# Side-chain swaps in a nanobody against the bacterial ATP synthase epsilon chain

Target, the bacterial ATP synthase epsilon chain: MSETQITDTFDFELVSPERKLMSEKAWQVTVPGEEGNFGVRAGHSSLVSSIRPGLVEIVSNQGDAPTKIFIAGGFADVTASNCTILAEEALKFEELDRVEIEKEVSGLENKLSETKDDIETARYTKQLDLAKAKLTAVTGALAA

Starting nanobody (VHH): EVQLVESGGGLVQAGGSLRLSCVASGITLGGRIMAWYRQPPGNERDWVATIYRGITMYADSVKGRFTVSRDNAKNTLYLQMNSLEPEDTATYYCWDISSDIWGQGTLVTVSS

Predicted complex (target, then binder):
């Protein structure tokens, strides 16, 4: 009888500036990295990645439905046994209100059409990109 | 037995600079998420800055003026505060997010 050392979960932490939001074992976490989504499982090579606005998906055990958290931005630090996300802002998927997000997108688009200042244009563009990422998260989950 | 001790606070004129220190005992800071918070008189604690390895994040109100850093050899977290304004008056705390341990705070008063 061979002894097999199998580690199929890792420690996951999601932290905002104000508090620790989650601390649990996870089987898989999907992270919206700057070059595309990537999956984290136990034994992943070490990396530090910037997070673009989007959904982090956490699967506690193989086969479970994911828990979805929208992250406005931040960083992921991944090792073989740990994944830590330092989030600038985090919202549970259930807290995203499609109607309010659509209003925010429309309002920002109107402000951009009226703005001639380069600094204000950059600010509204960043806010619009974030609002569109929220909308993509809400509508993309429904369109699957 | 984990302790964080802040120091370096005091009275400073607007436009001045201060450097705060947070010395840790019972933990090693090098791999931890550490933060600075401040509590203005009569107000809630506000986030100021976070450091994790080489990554730093700042509240909008302090970007460009404050710099968080650490010295792993001295097990000490720093907050360099430049171009201080009266609105920066507060008790400043360091915080180890993972253990939820806070320091006792150090008072910074910025006079106009």
């Amino acid at each position: 009888m061979s002894e097999t050392q199998i580690t199929d979960t890792f420690d996951f932490e999601l932290v905002s500036p104000e508090r620790k939001l989650m601390s649990e074992k996870a089987w898989q976490v999907t992270v919206p990295g700057e070059e595309g989504n990537f999956g984290v499982r136990a034994g992943h090579s070490s990396l530090v990645s910037s997070i673009r606005p989007g959904l982090v998906e956490i699967v506690s055990n193989q086969g479970d439905a994911p828990t979805k958290i929208f992250i406005a931005g931040g960083f992921a630090d991944v090792t073989a046994s740990n994944c830590t996300i330092l989030a600038e802002e985090a919202l549970k998927f259930e807290e995203l209100d499609r109607v309010e997000i659509e209003k925010e997108v429309s309002g920002l688009e109107n402000k951009l059409s009226e703005t001639k200042d380069d600094i204000e244009t950059a600010r509204y563009t960043k806010q619009l990109d974030l609002a569109k990422a929220k909308l993509t998260a809400v509508t993309g989950a429904l369109a699957a | 037995e984990v302790q964080l001790v802040e120091s370096g606070g005091g009275l400073v004129q607007a436009g001045g600079s201060l450097r705060l220190s947070c010395v840790a005992s019972g933990i090693t800071l090098g791999g931890r998420i550490m933060a600075w918070y401040r509590q203005p008189p009569g107000n809630e604690r506000d986030w100021v800055a976070t450091i994790y390895r080489g990554i730093t994040m700042y509240a909008d109100s302090v970007k460009g003026r404050f710099t968080v850093s650490r010295d792993n050899a001295k097990n000490t977290l720093y907050l360099q505060m430049n171009s201080l304004e009266p609105e920066d008056t507060a008790t400043y705390y360091c915080w180890d997010i993972s253990s939820d341990i806070w320091g006792q705070g150090t008072l910074v008063t910025v006079s106009s």

The site is a stretch of target β-strands where hydrophobic Val15, Val48, Phe75 and Leu86 lie near acidic Asp77, bordered by a loop carrying Pro17 and Glu18. The nanobody's second complementarity-determining region (CDR2) covers the strands around Asp77, while CDR1 and CDR3 both reach Val15. Its framework residues Tyr37 and Trp47 meet the loop, together with Trp95 of CDR3.

All structures and binding effects here are computed rather than measured, so they may be mistaken. Numbering is sequential along each chain and follows no antibody scheme. Every swap is in the binder, and each mutant is built on and compared with the reference, the best design so far.

## CDR2 and CDR3 at the target's strands and loop

The first mutant combines Thr28 to Ile with Ser98 to Thr, and the predicted effect is neutral. Position 28 has no lasting contact in either form. Ser98 makes a backbone hydrogen bond to target Lys20, which Thr98 only grazes, suggesting that this bond contributes little. The starting design remains the reference.

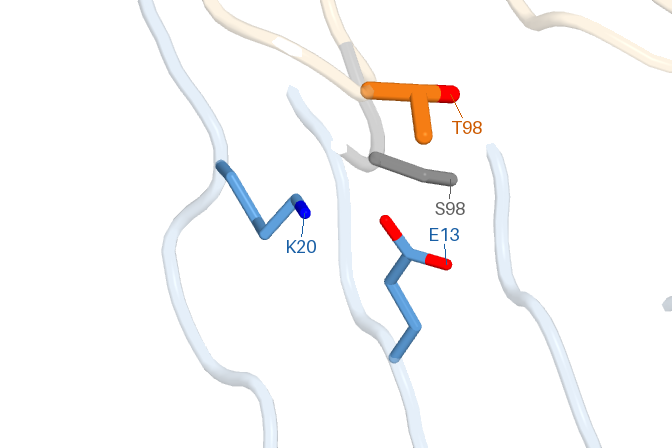
Ser98 to Thr beside target Glu13 and Lys20, with the old side chain in gray, the new one in orange and target residues in blue. In every panel, a dashed line is a polar contact in that particular model; the discussion ignores those that don't recur across predictions.

A mutant with Tyr52 to Gln, Met57 to Phe, Ile97 to Trp and Ser98 to Arg is predicted to bind more weakly. In the reference, Tyr52 hydrogen-bonds to target Asp77, Met57 rests on target Phe75, Leu86 and Glu88, and Ile97 covers target Val15. The mutant cannot be placed reliably, so which of these contacts suffers is unknown.

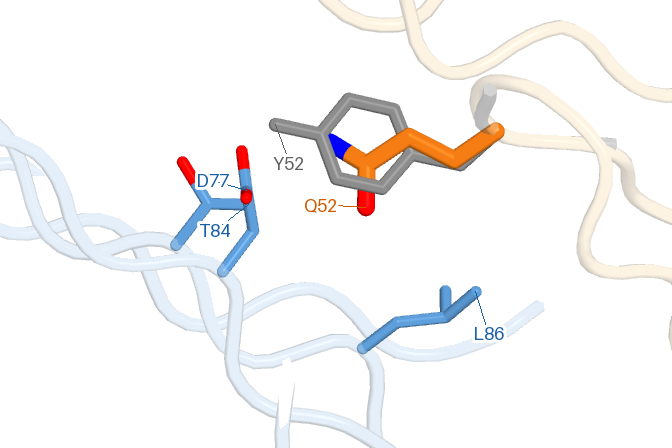
Tyr52 to Gln, laid onto the reference pose, near target Asp77, Thr84 and Leu86.

For Arg53 to His with Ile97 to Gln, the predicted effect is negative. No dependable pose emerges, but a mostly uncharged histidine is unlikely to preserve the salt bridge from Arg53 to target Asp77, and glutamine is a polar partner for target Val15.

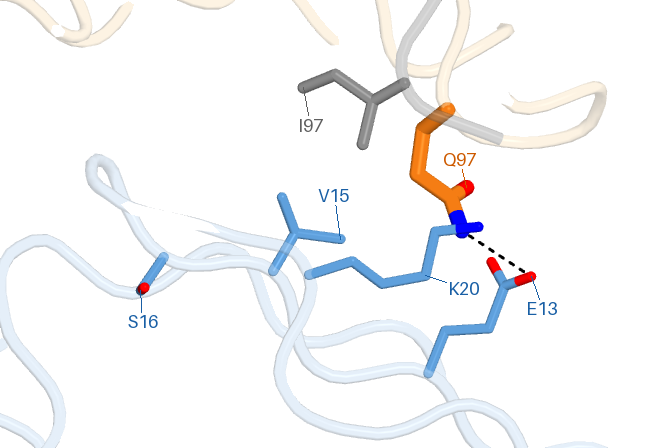
Ile97 to Gln with target Glu13, Val15, Ser16 and Lys20.

Pairing Arg53 to His with Ile97 to Thr also weakens predicted binding, and the pose is again uncertain. Threonine keeps the branching of isoleucine but offers less hydrophobic surface. The shared histidine could explain both results, although each mutant also gives up Ile97.

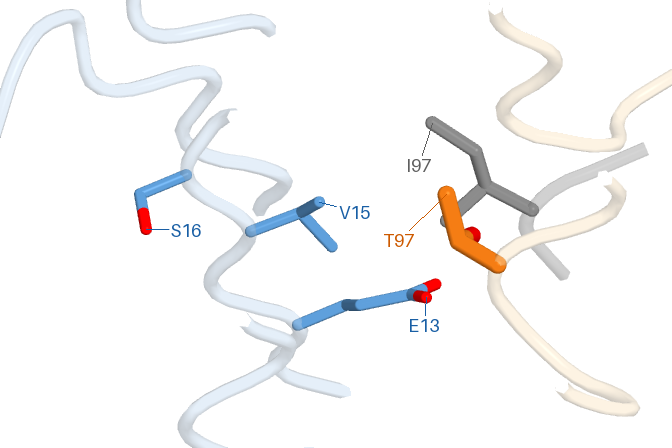
Ile97 to Thr with target Glu13, Val15 and Ser16.

Tyr52 to Lys with Arg53 to Lys leaves predicted binding about the same. Both lysines form salt bridges with target Asp77, and position 52 now leans on target Thr84 instead of Leu86. Binder Tyr37 loses its hydrogen bond to the backbone of target Glu18, so gains and losses may cancel. The reference is unchanged.

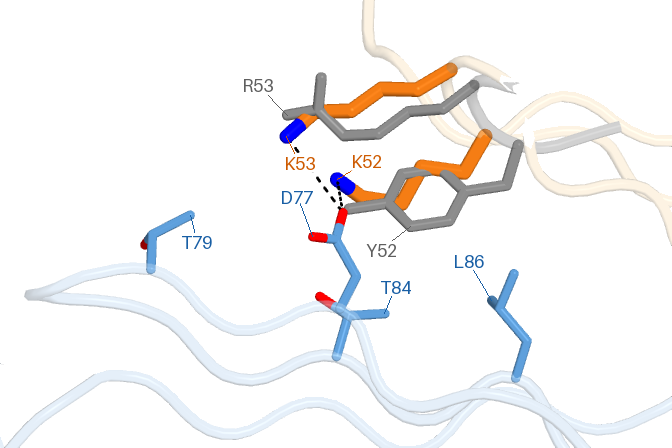
Tyr52 to Lys and Arg53 to Lys near target Asp77, Thr79, Thr84 and Leu86.

The mutant carrying Tyr52 to Gln and Ile55 to Leu is predicted to bind more weakly. It removes the ring that lies against target Asp77 and Leu86 and reshapes the side chain that meets target Val48 and Phe75. Poorer packing is plausible, but there is no trustworthy pose to confirm it.

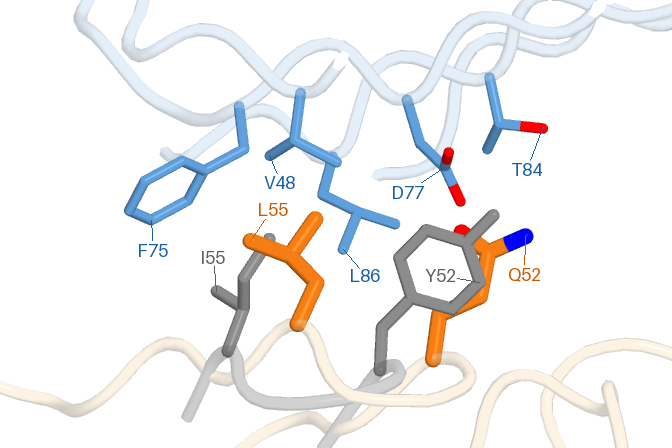
Tyr52 to Gln and Ile55 to Leu among target Val48, Phe75, Asp77 and Leu86.

Arg53 to Lys with Trp95 to Phe has a positive predicted effect, and this mutant becomes the reference. Lys53 keeps the salt bridge to target Asp77 and also lies against that residue. Phe95 scarcely reaches target Glu18, which Trp95 covered, and binder Ile55 loses touch with target Val48. The closer fit of Lys53 may help, but these contacts do not clearly explain the gain.

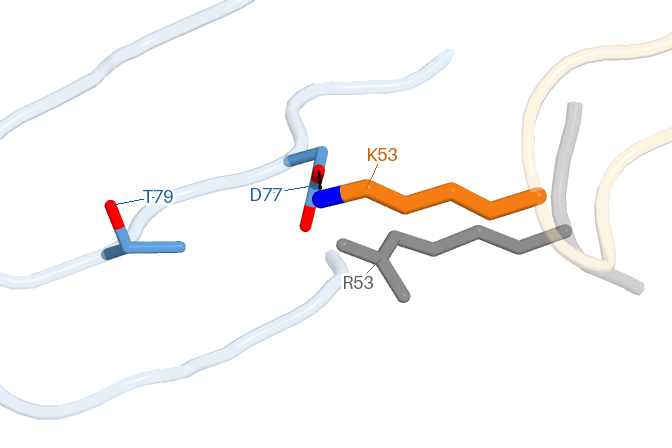
Arg53 to Lys beside target Asp77 and Thr79.

## The CDR2 tip and target Asp77

With Arg32 to His, Gly54 to Arg, Thr56 to Ile and Phe95 back to Trp, the nanobody is predicted to bind far more tightly. All four swaps pass into the reference. Where Gly54 had no stable contact, Arg54 forms a salt bridge and a backbone hydrogen bond with target Asp77. It also lies against target Val48 and hydrogen-bonds to target Ser46 and the backbone of Val78. His32 makes no steady contact, Ile56 only brushes target Phe75 and Leu86, and Trp95 again covers target Glu18.

The pose shifts as well. Binder Tyr52 leaves Asp77 for target Glu13 and Val15, and binder Lys53 now pairs with Glu13. Arg54 is the likeliest source of the gain, since each of the two acidic groups now has its own positive partner, but the swap is not tested alone.

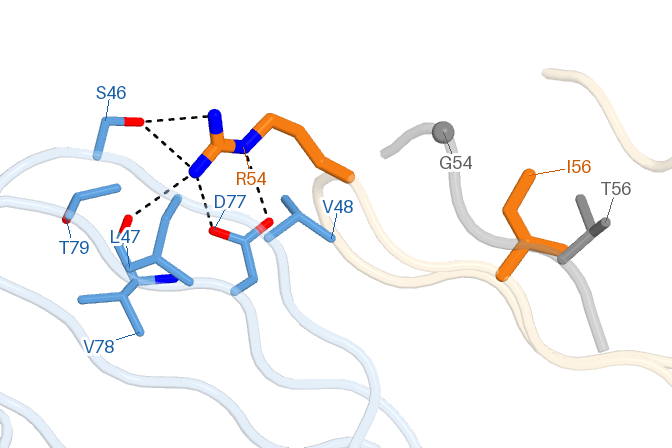
Gly54 to Arg and Thr56 to Ile with target Ser46, Val48, Asp77 and Val78.

The predicted effect of Tyr52 to Phe with Arg54 to Phe is strongly negative. Phe54 keeps none of the arginine's contacts. Phe52 lacks the hydroxyl for bonding to target Glu13 and settles against target Asp77, Thr84 and Leu86. The pose moves and binder Lys53 loses its salt bridge to Glu13, suggesting that aromatic bulk cannot replace this polar network.

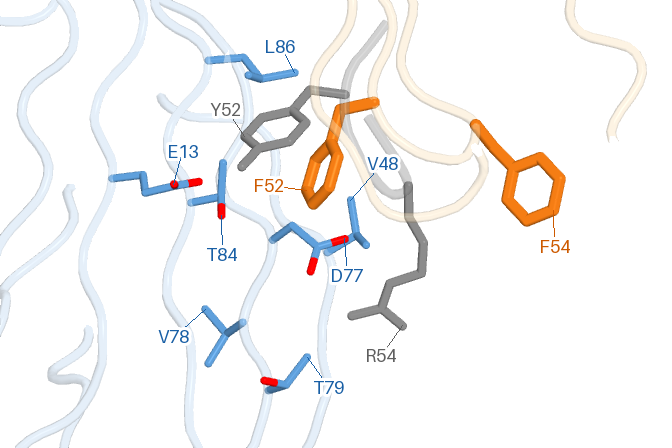
Tyr52 to Phe and Arg54 to Phe near target Glu13, Val48, Asp77, Thr84 and Leu86.

A mutant combining Ile33 to Val, Lys53 to Arg, Ile55 to Val and Ile56 to Gly is predicted to bind much more weakly. On the target, Val33 keeps Val15 but loses Lys20, Val55 keeps Phe75 but loses Asp77 and Leu86, and Gly56 holds no contact. In a shifted pose, binder Arg53 and Tyr52 both abandon target Glu13 for Asp77. Either the smaller side chains or the rearranged charge pairing could be responsible.

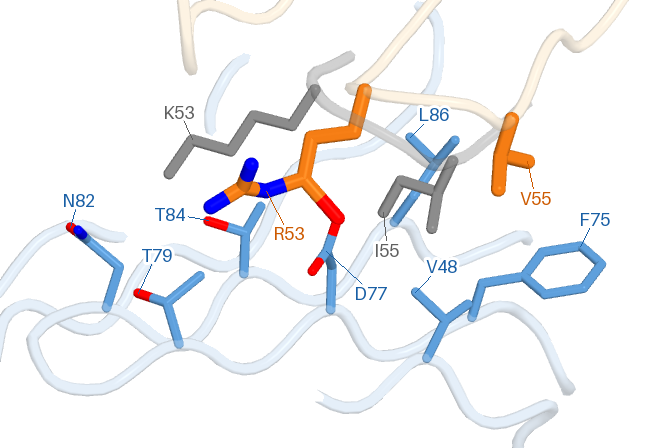
Ile55 to Val and Lys53 to Arg near target Phe75, Asp77, Asn82, Thr84 and Leu86.

## CDR3 and the target's Glu18 loop

Gly31 to Glu with Trp95 to Arg is predicted to bind more tightly, and both swaps are carried forward. Position 31 has no steady contact before or after. Arg95 replaces the tryptophan's packing on target Glu18 with a hydrogen bond to its backbone. Binder Tyr37 and Trp47 close in on Glu18, with Tyr37 adding a hydrogen bond. A flexible, positive side chain probably suits this acidic loop, though an indirect contribution from Glu31 remains possible.

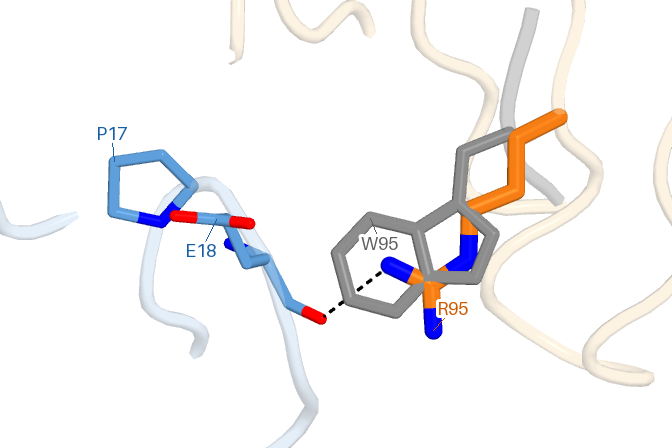
Trp95 to Arg beside target Pro17 and Glu18.

Together, Tyr52 to Ile, Ile55 to Leu, Ile56 to Leu and Ile97 to Tyr have a negative predicted effect. Leu55 spreads onto target Ala76 and Thr84, Leu56 stays marginal, and Tyr97 adds hydrogen bonds to the backbone of target Pro17 and Glu18. However, position 52 loses target Glu13 and Val15, and binder Tyr37 loses its bond to Glu18. The broader contact apparently does not repay these losses.

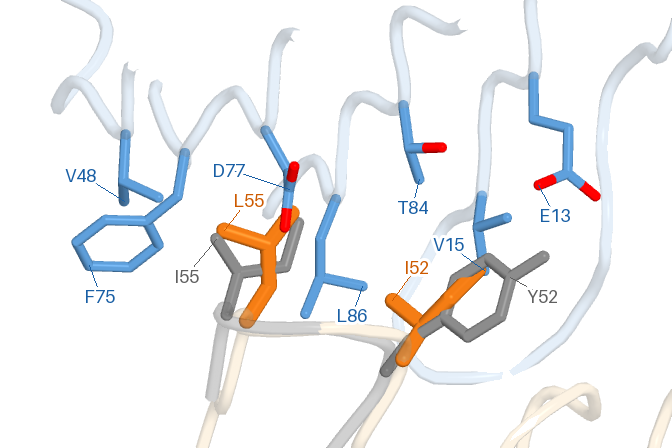
Ile55 to Leu and Tyr52 to Ile with target Glu13, Val15, Phe75, Thr84 and Leu86.

## The CDR2 flanks between target Pro17 and Leu86

Predicted binding is far weaker with Thr50 to Ile and Tyr52 to Ile. Thr50 sits against target Pro17 and hydrogen-bonds to its backbone, whereas Ile50 meets target Leu86. Ile52 again lacks the contacts with target Glu13 and Val15, and binder Tyr37 lets go of target Glu18. Removing two hydroxyl groups that have polar partners is a likely cause.

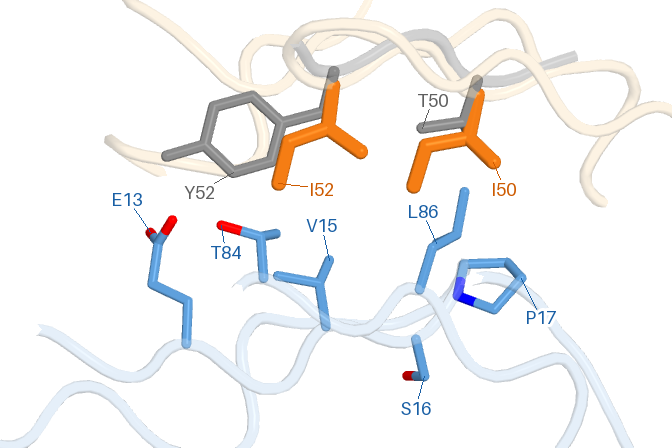
Tyr52 to Ile and Thr50 to Ile with target Glu13, Val15, Pro17 and Leu86.

For Tyr52 to Trp, Arg54 to Ser, Ile55 to Val and Ile97 to Leu, the predicted effect is strongly negative. The short Ser54 retains nothing of the arginine's network, Val55 holds only target Phe75, and Leu97 keeps target Arg19 but loses Glu18. The pose shifts, with binder Trp52 and Lys53 at target Asp77 instead of Glu13. The loss of separate partners for these two acids probably contributes.

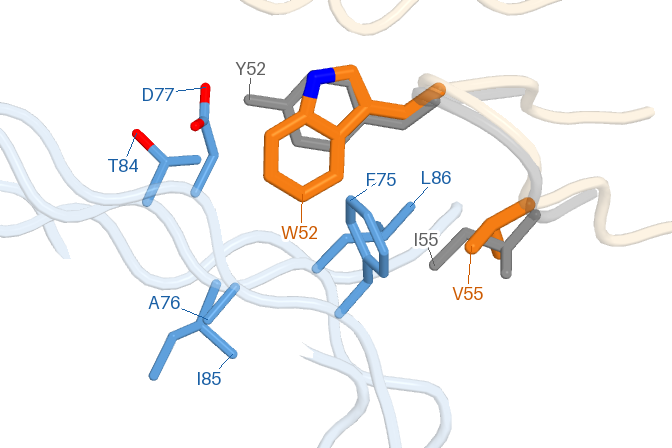
Tyr52 to Trp and Ile55 to Val, with the reference binder laid onto the new pose, near target Phe75, Asp77, Thr84 and Leu86.

The mutant with Thr50 to Arg and Ile55 to Met is predicted to bind much more weakly. Arg50 trades the bond to the target's Pro17 backbone for bonds to the backbones of Ser16 and Ala87, and Met55 extends to target Ala76 and Thr84. Meanwhile, binder Tyr37 and Trp47 no longer press on target Glu18, and binder Ile33 loses target Lys20. The longer side chains may disturb the fit of their neighbours.

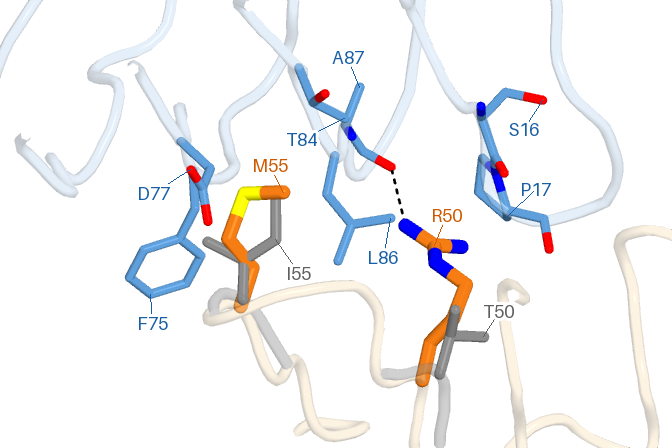
Ile55 to Met and Thr50 to Arg among target Ser16, Pro17, Phe75, Leu86 and Ala87.

Thr50 to Leu with Met57 to Lys has a large negative predicted effect. The pose is unresolved, so any explanation rests on chemistry. Leucine cannot supply a side-chain hydrogen bond to target Pro17. Lysine brings a charge to the mostly hydrophobic patch of target Phe75, Leu86 and Ala87, and nearby Glu88 may not compensate.

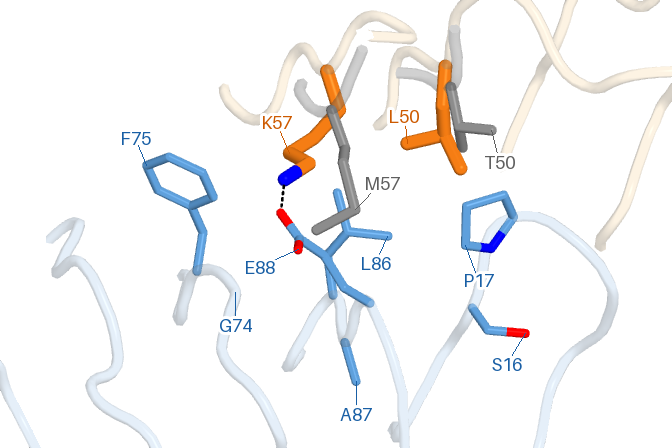
Met57 to Lys and Thr50 to Leu near target Pro17, Phe75, Leu86, Ala87 and Glu88.

With Tyr52 to Leu and Ile56 to Val, the nanobody is predicted to bind far more weakly. Leu52 lies on target Asp77 and Leu86, away from Glu13, and Val56 loses what little contact the isoleucine had. As the pose shifts, binder Lys53 returns to Asp77, and binder Tyr37 and Thr50 lose contacts with the target loop. Because position 56 is peripheral, the missing tyrosine is the more probable cause.

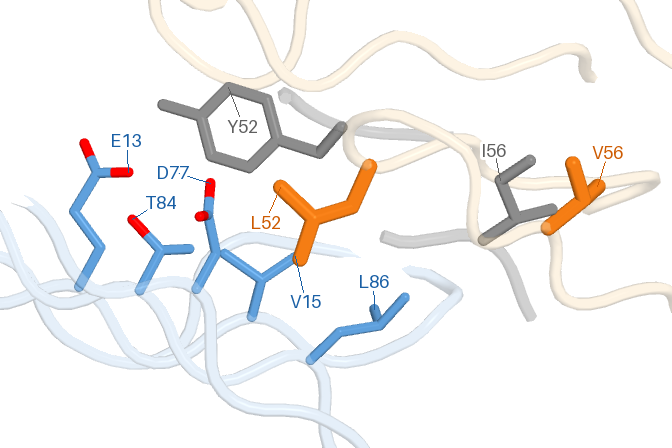
Tyr52 to Leu and Ile56 to Val with target Glu13, Val15, Asp77, Thr84 and Leu86.

## The interface as a whole

The best design is the reference established by Gly31 to Glu and Trp95 to Arg, which also carries Arg32 to His, Arg53 to Lys, Gly54 to Arg and Thr56 to Ile. It is predicted to bind far more tightly than the starting nanobody, and its interface is modelled with confidence.

Final nanobody: EVQLVESGGGLVQAGGSLRLSCVASGITLGEHIMAWYRQPPGNERDWVATIYKRIIMYADSVKGRFTVSRDNAKNTLYLQMNSLEPEDTATYYCRDISSDIWGQGTLVTVSS

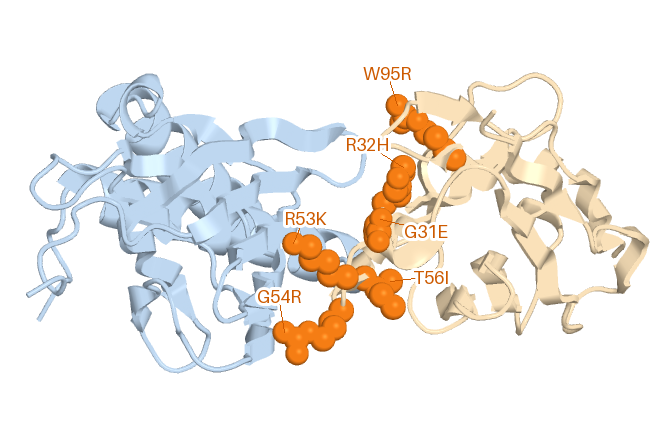
The whole final complex, with the target in pale blue, the binder in pale orange and side chains that differ from the start as orange spheres.

The predictions favor a CDR2 that serves two acidic points on the target at once. Binder Arg54 engages target Asp77 and the polar groups around it, while binder Tyr52 and Lys53 engage target Glu13 and Thr84. Hydrophobic Ile55 and Met57 of the binder cover target Phe75 and Leu86, and binder Ile33 covers target Val15.

At the target's Pro17 and Glu18 loop, the favored binder has a small hydrogen-bonding Thr50 and a long, positive Arg95, supported by aromatic Tyr37 and Trp47 and by Ile97. Binder Asp60 adds a salt bridge to target Lys126. Binder positions 28, 31 and 32 show no steady direct role.

The predictions argue against replacing Tyr52 or Arg54 once this network is in place, enlarging Thr50, shortening Ile55 or putting a charge at position 57, although each warning comes from combined swaps. Touching more of the target is not enough, as mutants that add contacts while losing established ones at Glu13 or Glu18 are predicted to bind more weakly.